Engineer: Which surface of the target does this antibody Fv cover? The target is competence protein ComFB from Spongiibacteraceae.

Target sequence: MLLNEDITNFIEILVEEEFDAQGIADKHDTEYVQDLFCITLNQLPPHYVRSTIDVRINLTPEHRGELAQKITTAMNMGHEILHANRRGTVRNN

Starting design: VH: EVQLVQSGAEVKKPGESLKISCKGSGYKFTSYIIGWVRQMPGKGLEWMGDIDASSSSAYYSEKFKVQVTISADKSISTAYLQWSSLKASDTAMYYCARLSLFGTDRYTYWGQGTLVTVSS VL: DIVMTQTPLSLSVTPGQPASISCRSSQSVTTSNGYSFLHWYLQKPGQSPQLLIYEASKRFEGVPDRFSGSGSGTDFTLKISRVEAEDVGVYYCMQSYSAPFTFGQGTKVEIK

Co-folded model of the target and the binder:
């Protein structure tokens, strides 16, 4: 039995959905997209669950809006970090 | 790319059982909720219920709760909609769709639909 | 259950002309902090539904900017600034504020 089998980081799901909604993969090269994903996730506390439907039941609409804003802020910070690194030197990751 | 591929059209008689499928690909199937939506001939869309593929926890519309069973087999990335005894009134198009939860709940990726015809 | 009422139920539009579809819910689908659980779908002839607008006013990726949504609370509007032949189909609003999730009756848009 793998300990992480059927365990999901709910935050990772939400970040992936926002990347899709913004078309991030269509606007940037693969390395940038993956770097942004890592940088974004590393700014956010993970929320591990065994059932994502339970999160829907337990989060209020206000909490969901607050979380969406935290993710958006983290993505914006990630863009700034990557733009600063690319201005100074070429970065492979 | 995210894809949901449903099983083919069915022609059945009243009283027969049926299980239709929705196979997800291009994403981690167990991380996302799959919903089922009915569209009766010439009518609009009706939500039937959702399933969390990881836990197999299903959440039903009260209208459909005793009429169908929603299930999943995560080992083959497939959700199911099942009748134990079909009625002529079950004649409809059935869609599966993946639920997105960022901010609000909404269905972003849809299967192609499965037409079920139940007639004598 | 939240009842979603669309008007009109049918529209015939000259190509290049605007179209406007109204959706009214029997109770508010907007939270006190401004999140609207109201979405718009298009079902083209012979196809499955596709997401156009989510959260009342946000366009999904790949949706042309001639589509716009507005509204809050119980009253919502989808606008197409210039209808094109590929916009033909049935438009549905949907609420996901509370289960059961419910759709409007649909608005059929045709080119005349």

Analyst: It covers a helix bearing hydrophobic F10 and L14 and acidic E16, E17 and E18, the stretch from S51 to I57, and the helical face from P61 to T72. Numbering is sequential along each chain. All structures and binding effects here are computed, and only experiments could confirm them.

Engineer: What happens with heavy-chain S100Y and F102Y in CDR-H3, plus light-chain framework edit Y54L?

Analyst: This candidate is expected to be a weaker binder, so the start remains the working design. Heavy-chain F102 originally rests against target L14, E18, A68 and I71, while the other two positions only graze the target. The candidate cannot be placed reliably, so its contacts offer no explanation.

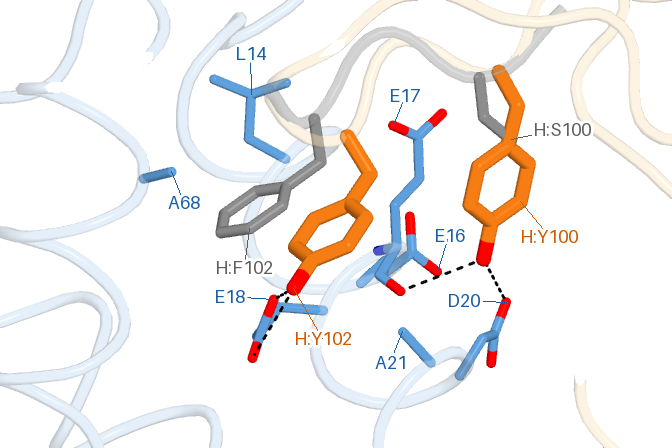
Heavy-chain F102Y and S100Y near target L14, E17, E18 and A68, with old side chains gray, new ones orange and target residues blue. Each close-up shows one of several predicted models, with close polar atoms joined by dashes; a bond that most other predictions lack is treated as absent in the text.

Engineer: How about heavy-chain G103A and light-chain Y97W?

Analyst: A much stronger binder is expected, and both edits enter the working design. In CDR-L3, tryptophan reaches target P61, where tyrosine has no lasting contact. The alanine, like glycine, only brushes target R64 and A68. A larger ring against proline plausibly helps, though neither edit is tested alone.

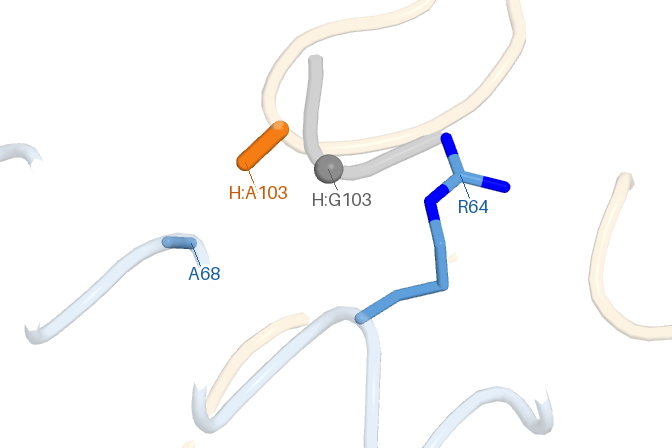
Heavy-chain G103A beside target R64 and A68.

Engineer: And heavy-chain A53P with light-chain V29L and F101M?

Analyst: That is expected to be a stronger binder, and all three carry forward. The first two positions make no steady target contact before or after, and methionine largely loses phenylalanine's packing against target R56. The contacts do not explain the gain.

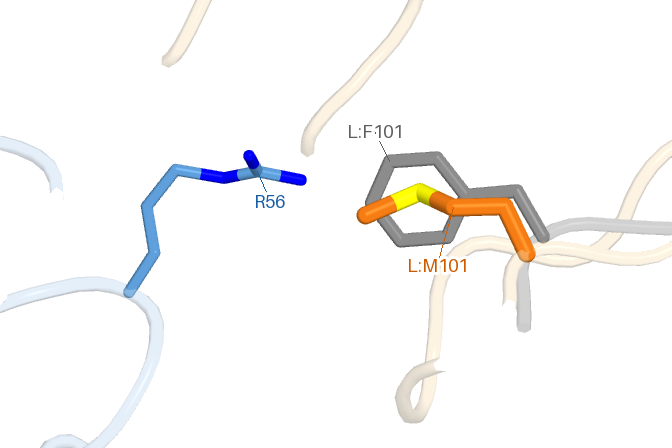
Light-chain F101M beside target R56.

Engineer: What about heavy-chain Y32K, S100K and F102K with light-chain N33T?

Analyst: Expect a much weaker binder; the working design stays. Heavy-chain K32 and K100 form salt bridges with target E17, and the threonine adds packing on target E66 and Q69. However, heavy-chain K102 gives up phenylalanine's hydrophobic contacts, a loss that may outweigh the new charge pairs.

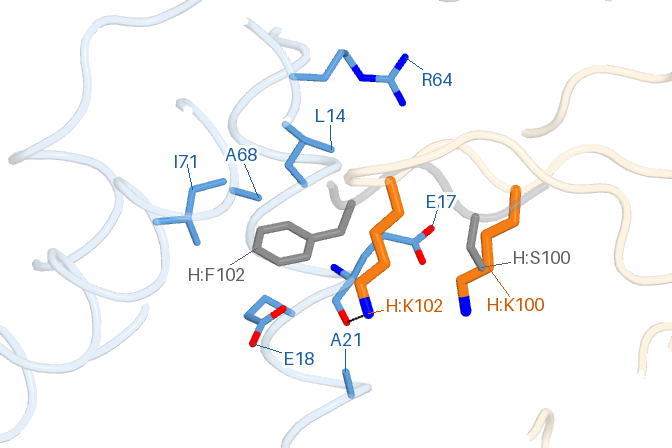
Heavy-chain F102K and S100K near target L14, E17, E18, A68 and I71.

Engineer: What do heavy-chain S54K and Y107F do?

Analyst: Predicted binding is about the same, so neither is kept. The CDR-H2 lysine hydrogen-bonds to target T8, whereas serine only skims target D6. Neither ring at heavy-chain 107 engages the target steadily.

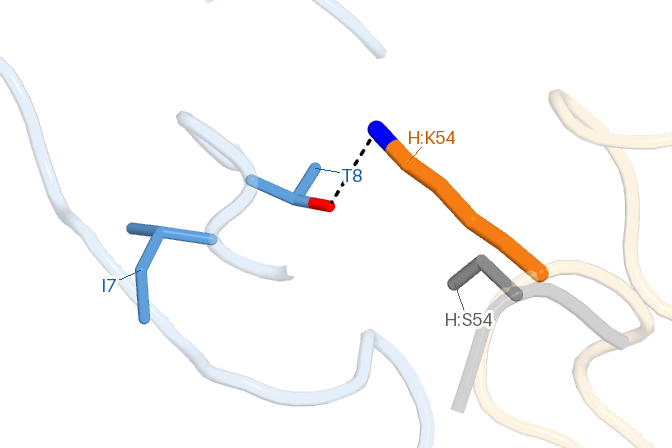
Heavy-chain S54K beside target I7 and T8.

Engineer: Suppose the edits are heavy-chain I33Y, D52I and S100D?

Analyst: The candidate is expected to be a weaker binder and is dropped. Isoleucine cannot make the side-chain hydrogen bonds that heavy-chain D52 offers target S51 and T52, a likely cost. The tyrosine trades packing on target T52 and I53 for D54 and R56, while the new aspartate hardly meets target E17.

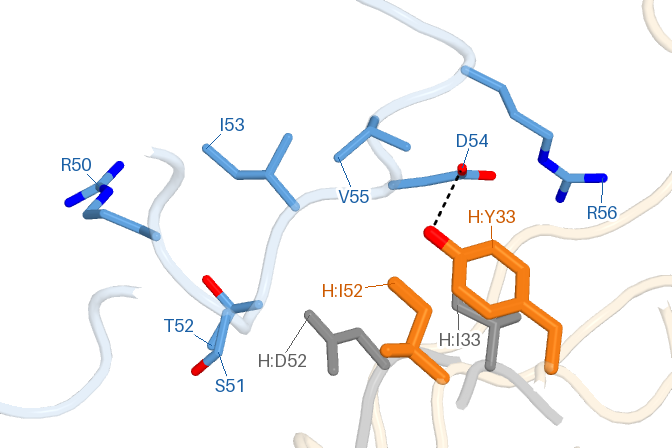
Heavy-chain D52I and I33Y along target S51 through R56.

Engineer: How do light-chain P100S and M101F fare?

Analyst: Together they are expected to make a stronger binder, which becomes the working design. The restored phenylalanine lies against target R56, and the light-chain A99 backbone gains a hydrogen bond to that arginine. Serine has no steady contact, but removing proline may let CDR-L3 adjust.

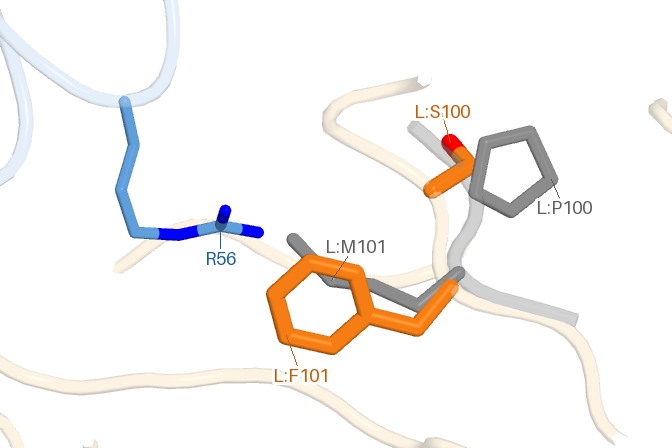
Light-chain M101F and P100S near target R56.

Engineer: What follows from heavy-chain Y32N and I33A with light-chain N33S?

Analyst: A weaker binder is expected, so these are set aside. Alanine loses most of isoleucine's contact with target T52, I53 and R56, and serine loses hydrogen bonds to target Q69 and the G65 backbone. Heavy-chain N32 hydrogen-bonds to target E17, but the smaller side chains seem to leave too much uncovered.

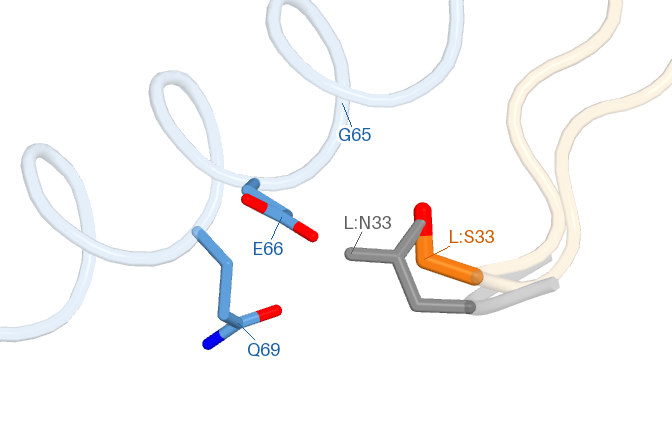
Light-chain N33S beside target G65, E66 and Q69.

Engineer: And heavy-chain S31Y, I33Y and A103H?

Analyst: This one is expected to be a much weaker binder and is not kept. Heavy-chain Y31 meets target E16, heavy-chain Y33 adds hydrogen bonds to target T52 and I53, and histidine presses on target A68. Meanwhile, heavy-chain F102 loses target L14, A68 and I71, perhaps displaced by the neighbouring histidine.

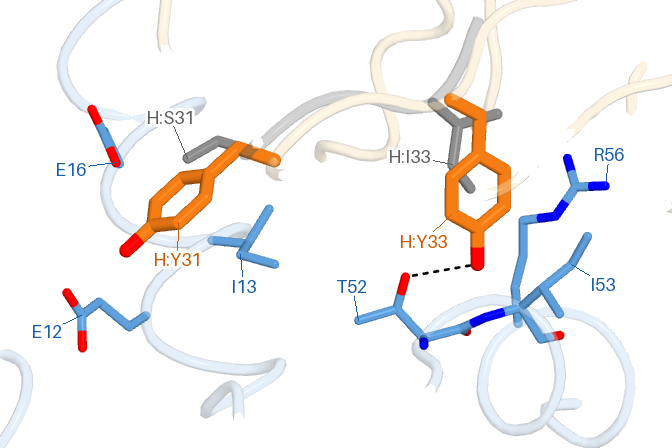
Heavy-chain I33Y and S31Y near target E16, T52, I53 and R56.

Engineer: What about heavy-chain Y59Q and F102K?

Analyst: The expectation is a much weaker binder, leaving the working design unchanged. Glutamine preserves contact with target I53 and I57. Lysine gains a salt bridge to target E18 but abandons L14, A68 and I71, suggesting that this patch needs hydrophobic coverage more than an opposite charge.

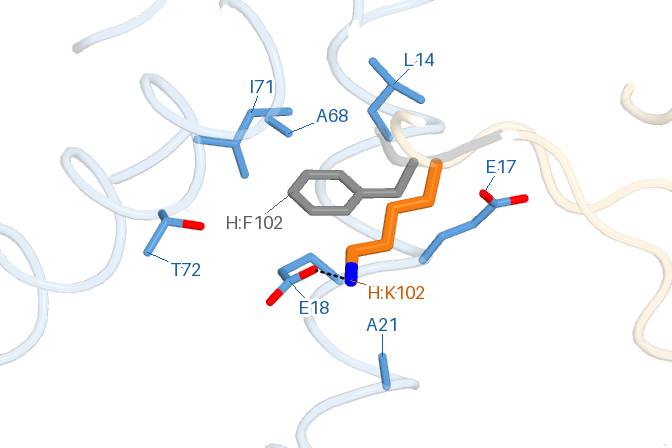
Heavy-chain F102K among target L14, E17, E18, A68 and I71.

Engineer: How does a candidate with heavy-chain K28R, S54K, S100A and D105P compare?

Analyst: It is expected to be a stronger binder, and all four edits are kept. Arginine gains a salt bridge to target E16, lysine engages the target's D6 to T8 loop, and alanine stays peripheral. Proline exchanges salt bridges with target R56 and R64 for packing on R64. Credit is uncertain, especially as the earlier candidate with heavy-chain S54K shows no gain.

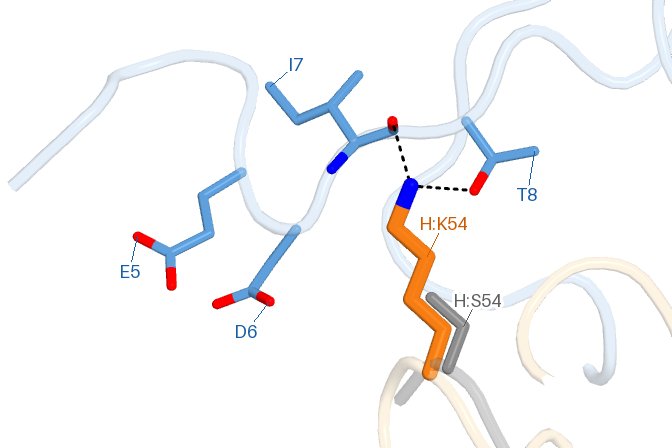
Heavy-chain S54K beside target D6, I7 and T8.

Engineer: What comes of heavy-chain L101D with light-chain S32D, Y35V and F37L?

Analyst: They are expected to give a much weaker binder and are discarded. Heavy-chain D101 loses leucine's contact with target F10, and the aspartates sit near target E17 and E62, probably causing repulsion. The smaller valine and leucine in CDR-L1 also give up packing on target R64, G65 and A68.

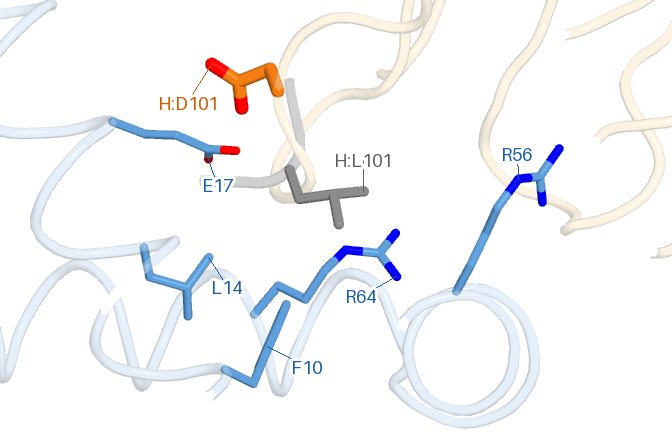
Heavy-chain L101D near target F10, E17 and R64.

Engineer: And heavy-chain I51V with light-chain S32Y and Y35S?

Analyst: A comparable binder is expected, so the working design stands. Valine remains marginal at target I53, and tyrosine swaps a hydrogen bond to target E62 for packing. Serine loses contact with target G65 and A68, so that contact is either dispensable or compensated.

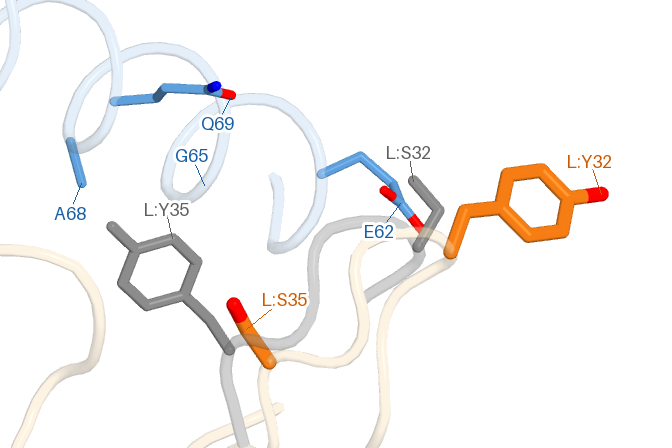
Light-chain S32Y and Y35S near target E62, G65 and A68.

Engineer: What do heavy-chain R28K, A100K and L101Q change?

Analyst: Expected binding holds level, and none is adopted. The salt bridge to target E16 disappears, while heavy-chain K100 settles against target E17. Glutamine retains leucine's contact with target F10 and hydrogen-bonds to R64, so a neutral polar side chain of sufficient reach seems tolerated.

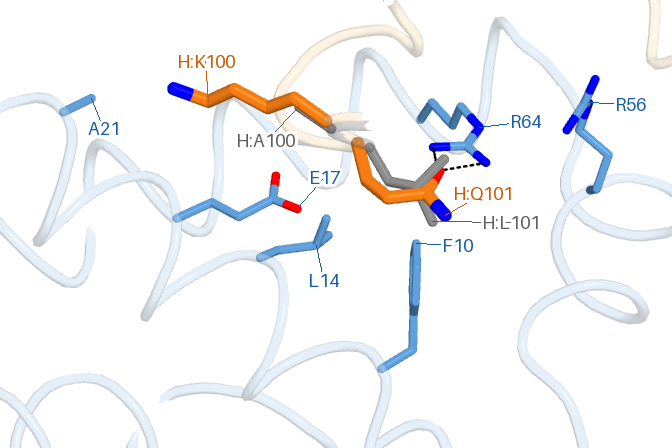
Heavy-chain L101Q and A100K near target F10, E17 and R64.

Engineer: How about heavy-chain L101N and light-chain S32E?

Analyst: That pair is expected to yield a much weaker binder and is left out. Asparagine keeps the backbone hydrogen bond to target E17 but loses F10. Glutamate replaces serine's side-chain hydrogen bond to target E62 with a nearby like charge. Either change could be responsible.

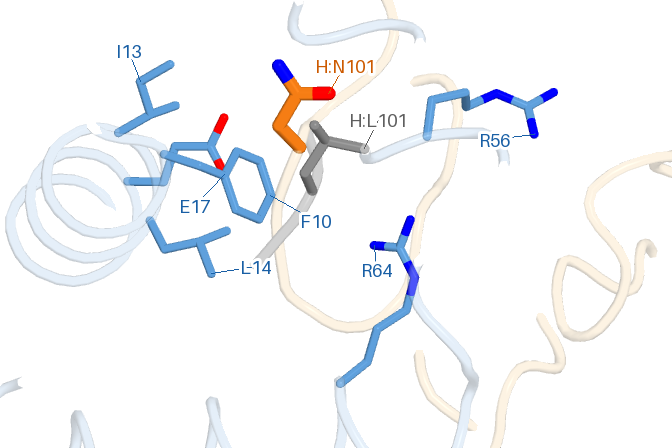
Heavy-chain L101N near target F10, L14 and E17.

Engineer: Which design is best overall?

Analyst: The working design, expected to be a much stronger binder than the start, with a confidently predicted interface. It carries heavy-chain K28R, A53P, S54K, S100A, G103A and D105P, and light-chain V29L, Y97W and P100S.

Final design: VH: EVQLVQSGAEVKKPGESLKISCKGSGYRFTSYIIGWVRQMPGKGLEWMGDIDPKSSSAYYSEKFKVQVTISADKSISTAYLQWSSLKASDTAMYYCARLALFATPRYTYWGQGTLVTVSS VL: DIVMTQTPLSLSVTPGQPASISCRSSQSLTTSNGYSFLHWYLQKPGQSPQLLIYEASKRFEGVPDRFSGSGSGTDFTLKISRVEAEDVGVYYCMQSWSASFTFGQGTKVEIK

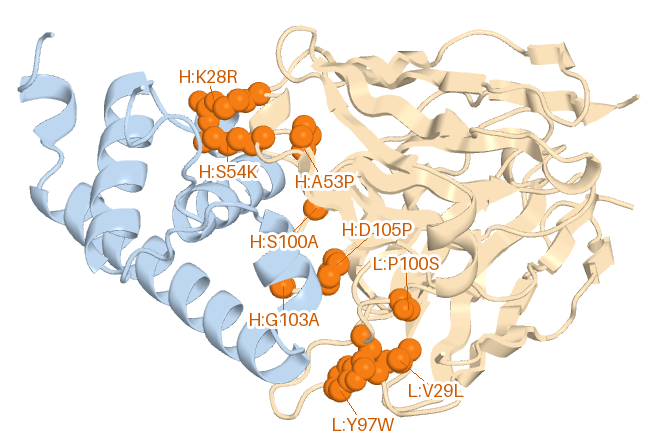
The final complex, with the target pale blue, the binder pale orange and side chains that differ from the start as orange spheres.

Engineer: What does this target want from a binder?

Analyst: The predictions favor phenylalanine at heavy-chain 102, covering target L14, A68 and I71, and an uncharged side chain at heavy-chain 101 that reaches target F10. Along target S51 to R56, they favor heavy-chain I33 for packing and heavy-chain D52 for hydrogen bonds. Aromatic light-chain W97 and F101 suit target P61 and R56, while light-chain N33 and heavy-chain R28 and K54 add polar contacts.

Because the edits come in groups, these preferences are inferences. The predictions argue against lysine at heavy-chain 102, bulk beside it at 103, and acidic side chains facing target E17 or E62. Above all, they favor keeping the hydrophobic patch covered over trading it for salt bridges.